# Shaping a minibinder against a Rhizobium oxidase family protein

The target was a pyridoxamine 5'-phosphate oxidase family protein from an unclassified Rhizobium, and the starting design was a helical minibinder of 65 residues. All structures and binding outcomes here were computed from models of the complex, and none was measured.

Target sequence: MSATFASIDKEDCLKLLDEIAFGNIVVRNDGPSNILPAFFVREGSKIFGLMLVASGDMQGAMDPDRWRLVANEIKGDQWYLVVISGPSQQFPVTEAFKGERAHAWRLLQERNPCWKGKKLDDVFSVSKKEVAVCFSMWLDEISGYRIESQLFQRLPDP

Starting design: MKKKLSKKALKKAFMALIVALVDFLEEGDVEGLQEAIDKFKKYASEEQYELIKEVIEELIEEKQQ

In silico complex, binder last:
Amino acid sequence: MSATFASIDKEDCLKLLDEIAFGNIVVRNDGPSNILPAFFVREGSKIFGLMLVASGDMQGAMDPDRWRLVANEIKGDQWYLVVISGPSQQFPVTEAFKGERAHAWRLLQERNPCWKGKKLDDVFSVSKKEVAVCFSMWLDEISGYRIESQLFQRLPDP
Amino acid sequence: MKKKLSKKALKKAFMALIVALVDFLEEGDVEGLQEAIDKFKKYASEEQYELIKEVIEELIEEKQQ
């Protein structure tokens, strides 16, 4: 059975984004791309999230103009991919961005109930050599793909 | 090469494969996708690798029509 693929329209891409809570920020560089794990939530035409940046990778995370967010999910015999790009912004740990960080964290807690009532710094400790960076990204460009193959149902369990 | 901690490396290789797959679907970068498949082989079980490789080769064939 051959694998096939098709594009997904914007409405279905948005529905997938509302179902998928975890993805990756992909930062284009002149060399290999950096891939940073990220938790996110969509609110209207904007993504709010938190990405995990190793201390040595902070330079790449400082240029939001090079970011894409890539999310994926395998469901049955279908593999979904959603790619987003748009104006992006970091919310540094300063008084100027306290409101934006609180807003992002509130949204993330609603999607991830195990974090409810906890402070961001308690969940993502700075002492772990990774830094949690809050961010936003506008949904200016959104693309989605559906890959179908009966072979996905035969993938081994974890 | 030892693969004792391959679970973390497997996840990382799979994420890189997803990115390469997106680049292939959008820009036609077959070489980048093939490199990601080869790296994935190093960490995946034979069964995982053969299934994912078969799917990706079929996608490459379909797009090149």

The binder met the target with two helices. Helix 1 lay across the target's strands, placing F14, I18 and L21 against target W79, while its acidic D23, E26 and E27 formed salt bridges at target R28 and R68. Helix 3 reached both ends of the target chain: binder L51 and V55 rested on target L151, and binder E58 and L59 met the stretch from target S2 to F5.

Each variant was built from, and compared with, the best design so far, called the reference. Replacements always name binder residues.

## 1. I18H + L51F

Predicted engagement of the target by the I18H + L51F variant waned sharply. Binder I18 had rested against target N72 and W79, and binder L51 against target L151, R154 and L155. The variant could not be placed reliably, so its contacts were unknown. Either a polar ring at 18 or added bulk at 51 may have spoiled the fit.

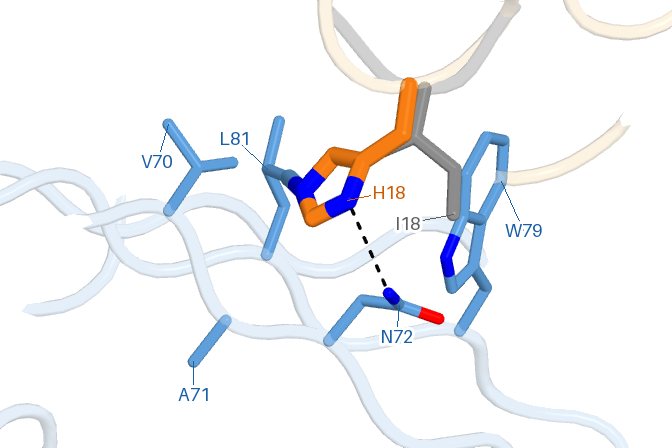
I18H near target N72, W79 and L81, with the old side chain in gray, the new one in orange and target residues in blue. Throughout, dashed lines are the polar contacts of just the one model drawn; a bond that most other predictions lack is treated as absent in the text.

## 2. L51I + E58D

Under L51I + E58D, predicted binding improved, and this variant became the reference. Binder I51 kept the leucine's partners, while the shorter D58 retained the hydrogen bond to the backbone of target A3. Binder V55 now also touched A3, and binder E62 bonded to the backbone of target F5. Helix 3 may have settled better against the target's N-terminal stretch, though neither replacement could be credited alone.

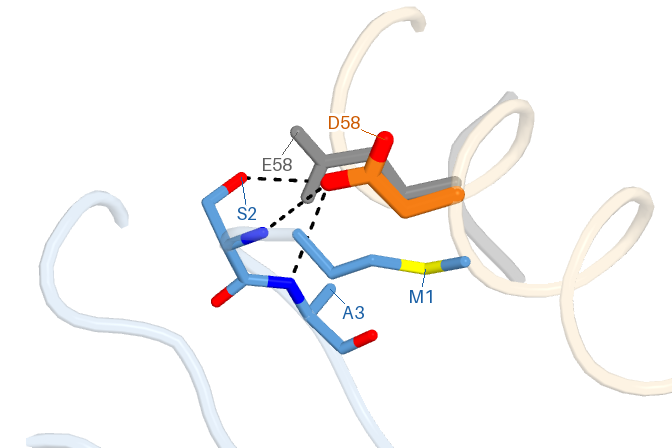
E58D beside target M1, S2 and A3.

## 3. L25Y + L59F

Following L25Y + L59F, the modelled complex was far less stable. Binder Y25 stayed on target F5 and Y145 and added a hydrogen bond to S7. However, where binder L59 had touched target A3, T4, F5 and I147, F59 reached only F5, and binder E62 lost its backbone bond. The rigid ring probably fitted this site poorly, although Y25 may have shared the blame.

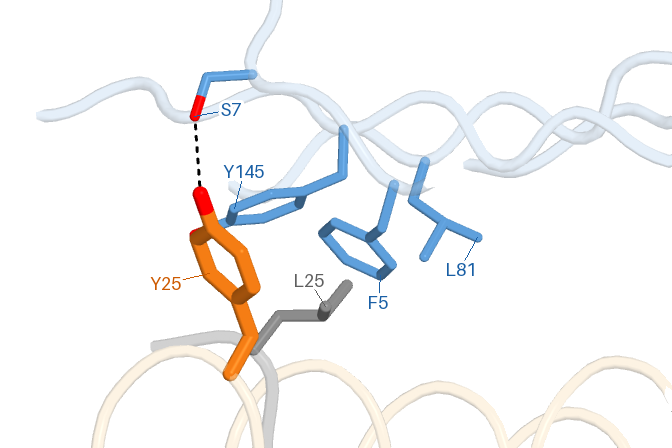
L25Y among target F5, S7, L81 and Y145.

## 4. A16F + E47R

A16F + E47R was predicted to be roughly affinity-neutral, and the reference stood. Binder F16 leaned on target I35, which alanine had only grazed. Binder R47, replacing a loosely engaged glutamate, met target P156 and bonded to the backbone of R154, but also brought two positive charges together. Repulsion may have offset the new contacts.

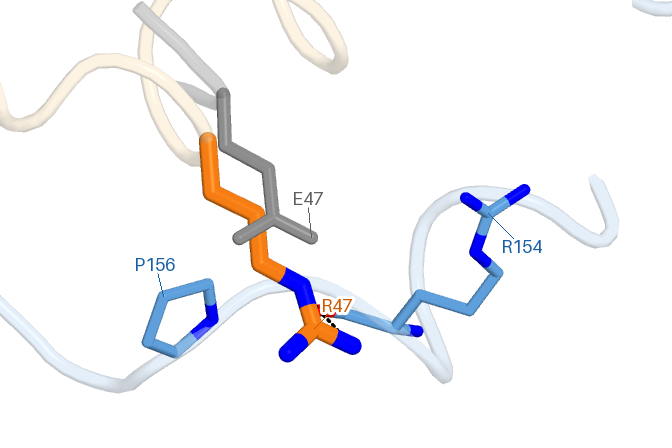
E47R beside target R154 and P156.

## 5. Q48F + L59F + E62K

Engagement by the Q48F + L59F + E62K variant weakened in the prediction. Binder position 48 exchanged target P156 for L155, and binder F59 again kept only target F5. Binder K62 bonded to target S2 and the backbone of A3, giving up the glutamate's hold on T4 and F5. The repeated loss of packing cast further suspicion on F59, without isolating it.

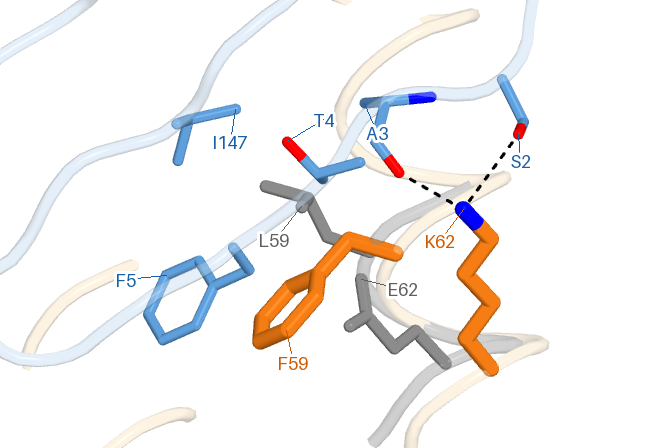
E62K and L59F with target S2, A3, T4, F5 and I147.

## 6. I51L + E62K

Computed binding under I51L + E62K was impaired. The restored leucine touched the same target residues as isoleucine, but binder V55 lost target A3. Binder K62 moved from target T4 and F5 to A3, trading one backbone bond for another. Both contacts gained in variant 2 had thus disappeared, which plausibly explained the decline.

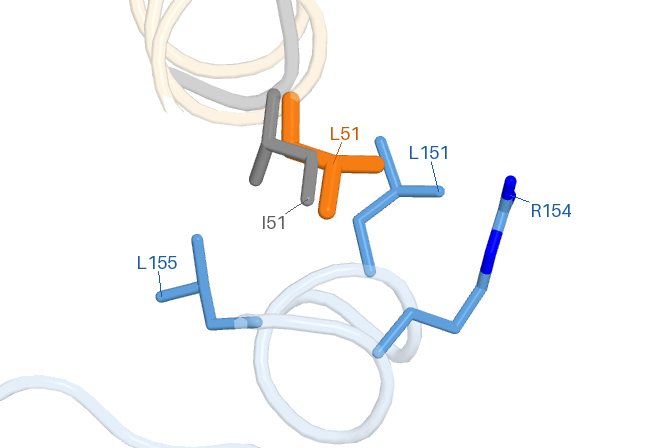
I51L against target L151, R154 and L155.

## 7. K11F + V22W + I51V

Following K11F + V22W + I51V, the complex was predicted to be about equally stable, and nothing was carried forward. Each replacement added packing: binder F11 on target F22 and P37, binder W22 on target Y145, and binder V51 on target F152. Meanwhile, binder D23 lost its salt bridge to target R68, and binder E62 its backbone bond. Nonpolar gains and polar losses may have cancelled.

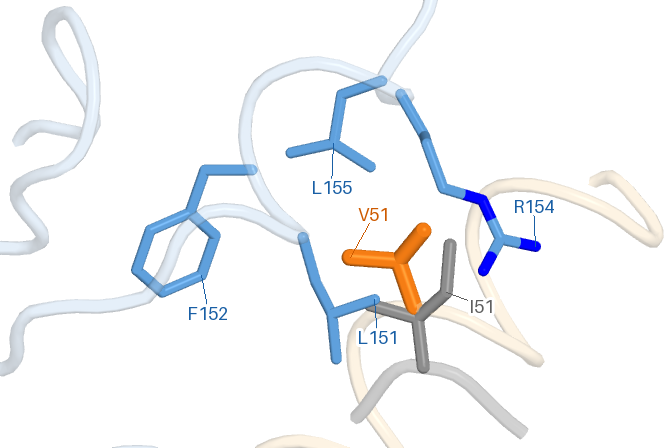
I51V with target L151, F152, R154 and L155.

## 8. A16L + V19W

In the model, A16L + V19W was an essentially affinity-neutral change. Binder L16 made fuller contact with target I35 than alanine had. Binder W19 left I35, kept target V26 and spread over R28, R68 and V70. The salt bridge from binder D23 to target R68 was lost, perhaps the price of placing a large ring beside that arginine.

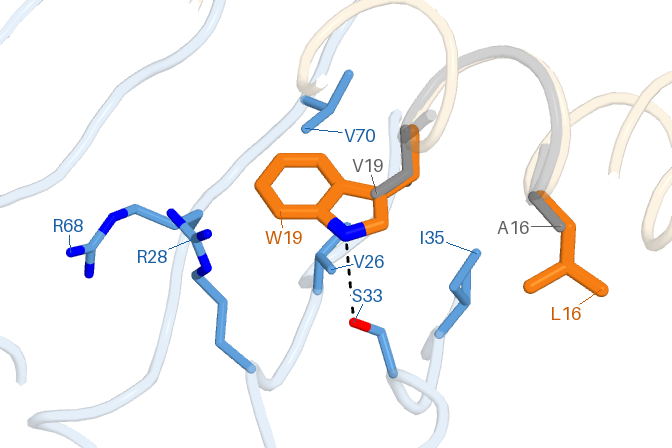
V19W and A16L near target V26, R28, I35, R68 and V70.

## 9. I18H + V22Y

Predicted engagement by the I18H + V22Y variant fell steeply. The binder shifted on the target, with H18 hydrogen-bonding to target N72 but losing the isoleucine's contact with W79. Binder Y22 found no lasting partner, whereas valine had sat on target V83. Size alone seemed an unlikely cause at 22, since tryptophan had been tolerated; polar groups on this largely nonpolar face were a likelier problem.

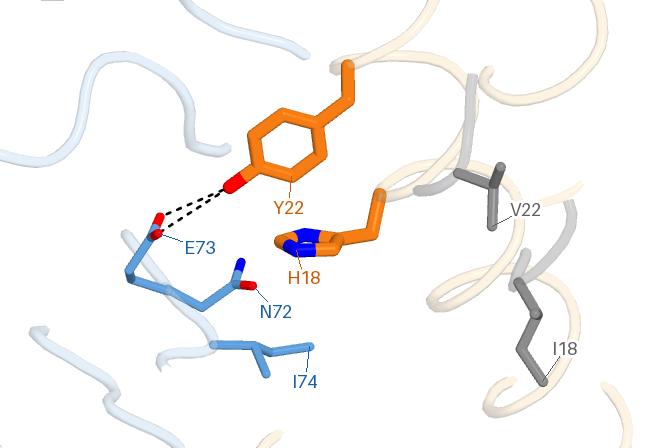
I18H and V22Y near target N72, E73 and I74, with the old binder overlaid on the new.

## 10. I18V + D23Y

Binding under I18V + D23Y was predicted to improve, making this the new reference. Binder V18 kept target N72 and gave up W79, so that particular contact appeared dispensable. Binder Y23 hydrogen-bonded to target S33 in place of the aspartate's salt bridge to R68, and binder E26 took over that arginine. The pair may have helped by adding a polar partner while keeping 18 nonpolar and the target's charge paired.

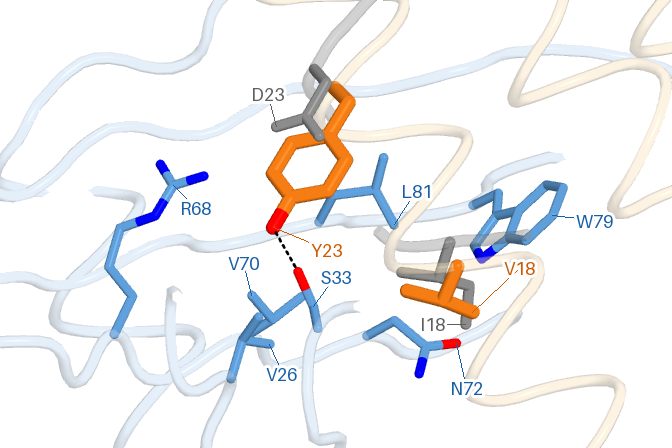
I18V and D23Y with target S33, R68, N72 and W79.

## 11. M15S + Q48Y + L59V

Following M15S + Q48Y + L59V, the computed complex was more stable, and all three replacements entered the reference. Binder S15 turned a packing contact with target N24 into a hydrogen bond. Binder Y48 covered target L155, P156 and P158, where glutamine had reached only P156; aromatic rings often sit well on prolines. The smaller V59 retained target F5 and I147 while releasing A3 and T4, and binder I56 gained target W79. Any of these changes could have contributed.

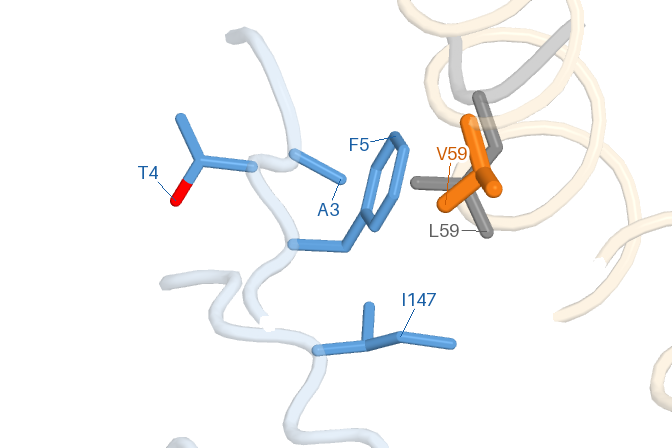
L59V beside target A3, T4, F5 and I147.

## 12. V22R + I52M

V22R + I52M was predicted to be a strongly affinity-reducing change. Binder V22 had lain on target V83, and binder I52 on target W79 and L155. No trustworthy arrangement emerged for the variant. Burying a charge against valine would be costly, but the flexible methionine could also have disturbed the packing.

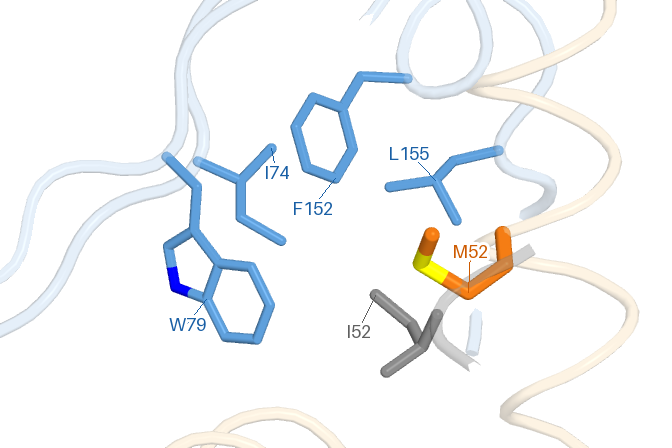
I52M, overlaid on the reference, near target I74, W79, F152 and L155.

## 13. L10Y + Y23F + E54A

Modelled engagement by the L10Y + Y23F + E54A variant persisted almost unchanged, as did the reference. Binder Y10 met target P158 just as leucine had. Binder F23, lacking the hydroxyl, exchanged the bond to target S33 for packing on R28, and binder A54 only brushed target L151. Neither that bond nor the glutamate's packing on L151 seemed essential.

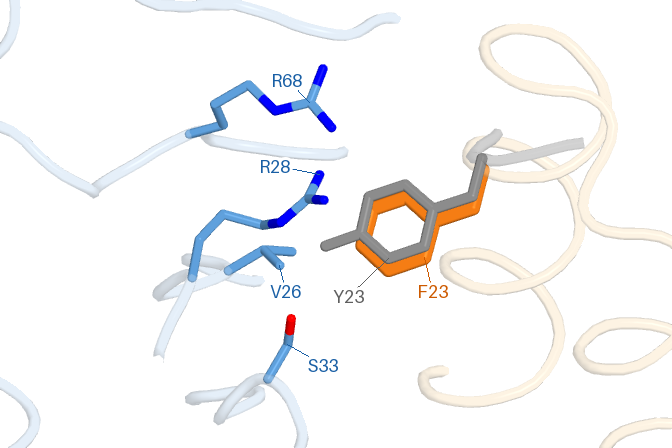
Y23F among target V26, R28, S33 and R68.

## 14. Y23N + K63A

Under Y23N + K63A, predicted binding was broadly preserved. Binder N23 hydrogen-bonded to target R68 instead of S33, and binder A63 still touched target F5 despite being much shorter than lysine. Position 23 apparently had several partners within reach, allowing quite different side chains to serve.

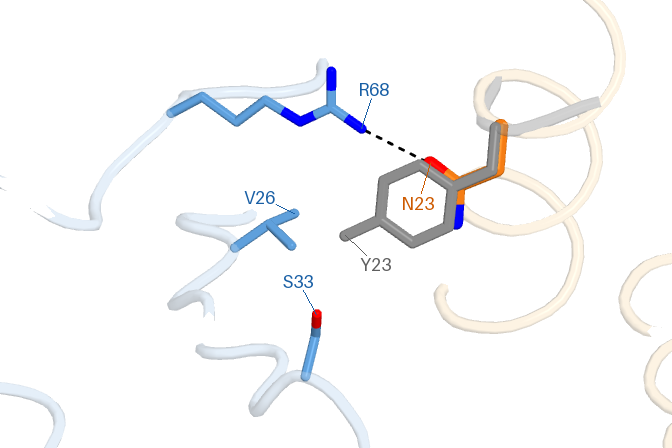
Y23N near target V26, S33 and R68.

## 15. Y23H + E26Y

Following Y23H + E26Y, the modelled complex was about as stable as before. Binder H23 switched from target S33 to R68. Binder Y26 gave up the salt bridge to R68 but lay against target V83, S143 and Y145, bonding to S143 and the backbone of G144. These contacts seemed to compensate for the charge pair without surpassing it.

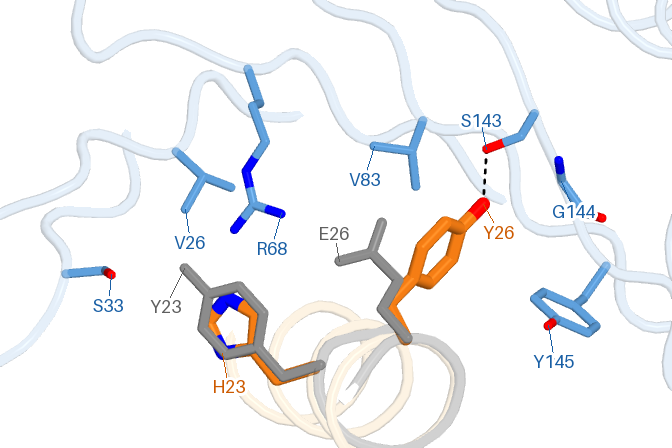
E26Y and Y23H with target S33, R68, V83, S143, G144 and Y145.

## 16. Y48N + I51W + E62L

Y48N + I51W + E62L was computed to reduce affinity. Binder N48 scarcely reached the target tail that tyrosine had covered, binder W51 lost target R154, and binder L62 moved from target F5 to T4. Binder I52 and V59 lost packing too. Losing the ring at 48 or crowding position 51 may have loosened helix 3 along its length.

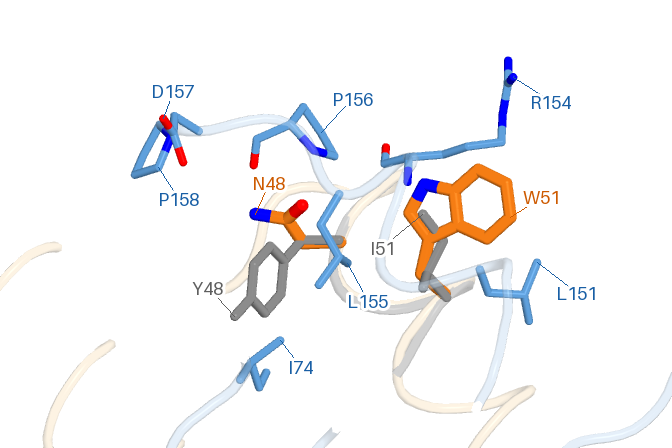
I51W and Y48N near target L151, R154, L155, P156 and P158.

## 17. D58L + E62K

Engagement by the D58L + E62K variant was expected to remain much the same. Binder L58 stayed against target S2 and A3 without the aspartate's backbone bond, and binder K62 remained on target F5. Lysine at 62 was therefore not always accompanied by a decline. Unlike the reference for variants 5 and 6, this one had no bond from E62 to lose, which may explain the difference.

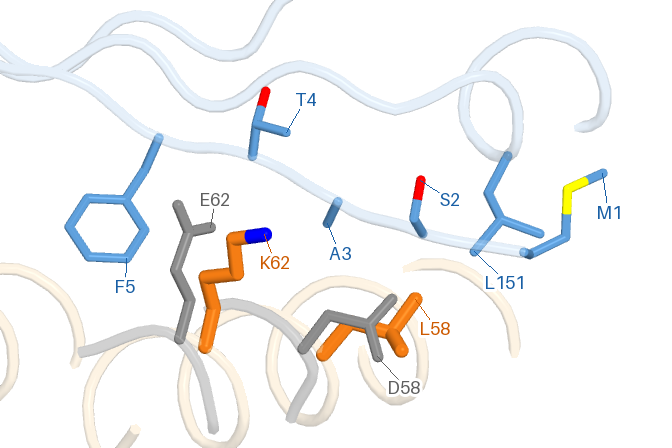
D58L and E62K along target M1 to F5, with L151.

## 18. E26Y + E54H + V55F

Predicted binding under E26Y + E54H + V55F was severely impaired. In the reference, binder E26 paired with target R68, binder E54 touched target L151, and binder V55 sat against target L151 and F152. The variant's placement was too uncertain to reveal new contacts. Since Y26 and an alanine at 54 had been tolerated, crowding by F55 was a reasonable suspect, though H54 could not be excluded.

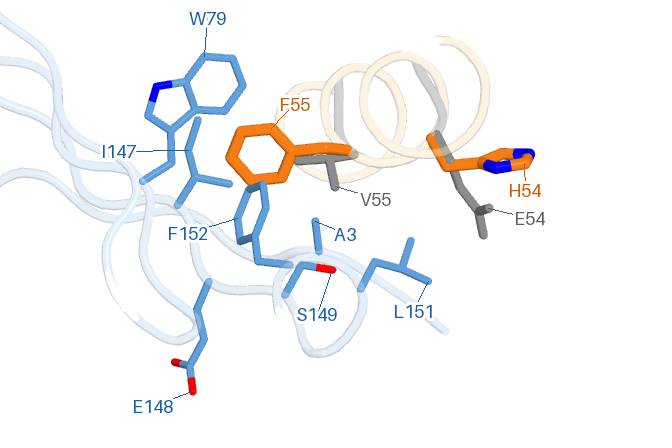
V55F and E54H, overlaid on the reference, near target A3, W79, I147, L151 and F152.

## What this target wants from a binder

The best design was variant 11, predicted to bind far better than the start. It carried M15S + I18V + D23Y + Q48Y + L51I + E58D + L59V.

Final design: MKKKLSKKALKKAFSALVVALVYFLEEGDVEGLQEAIDKFKKYASEEYYEIIKEVIEDVIEEKQQ

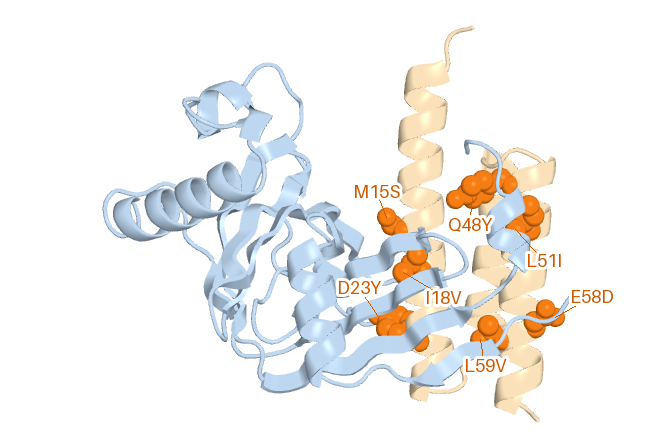
The final complex, with the target in pale blue, the binder in pale orange and side chains that differ from the start as orange spheres.

The predictions favored a nonpolar core built mostly from compact side chains, although replacements always came in groups and individual preferences remain inferences. On helix 1, binder F14 and L21 covered target W79, valines at 18, 19 and 22 lay on the strands, and L25 met target F5 and Y145. On helix 3, the branched I51, I52, V55, I56 and V59 fitted the surface formed by target F5, W79, I147, L151, F152 and L155.

Around that core, the favored design placed a small hydrogen-bonding residue at 15 for target N24, an aromatic ring at 48 for the target's terminal prolines, an acid at 26 for target R68, and aspartate at 58 for the backbone of target A3. Positions 26 and 58 tolerated alternatives, and 23 accepted several.

The predictions argued against variants with histidine at 18, arginine or tyrosine at 22, or aromatic bulk at 51, 55 or 59. Extra contacts alone often brought no gain, and the favored combination was a closely fitting aliphatic core with polar partners around it.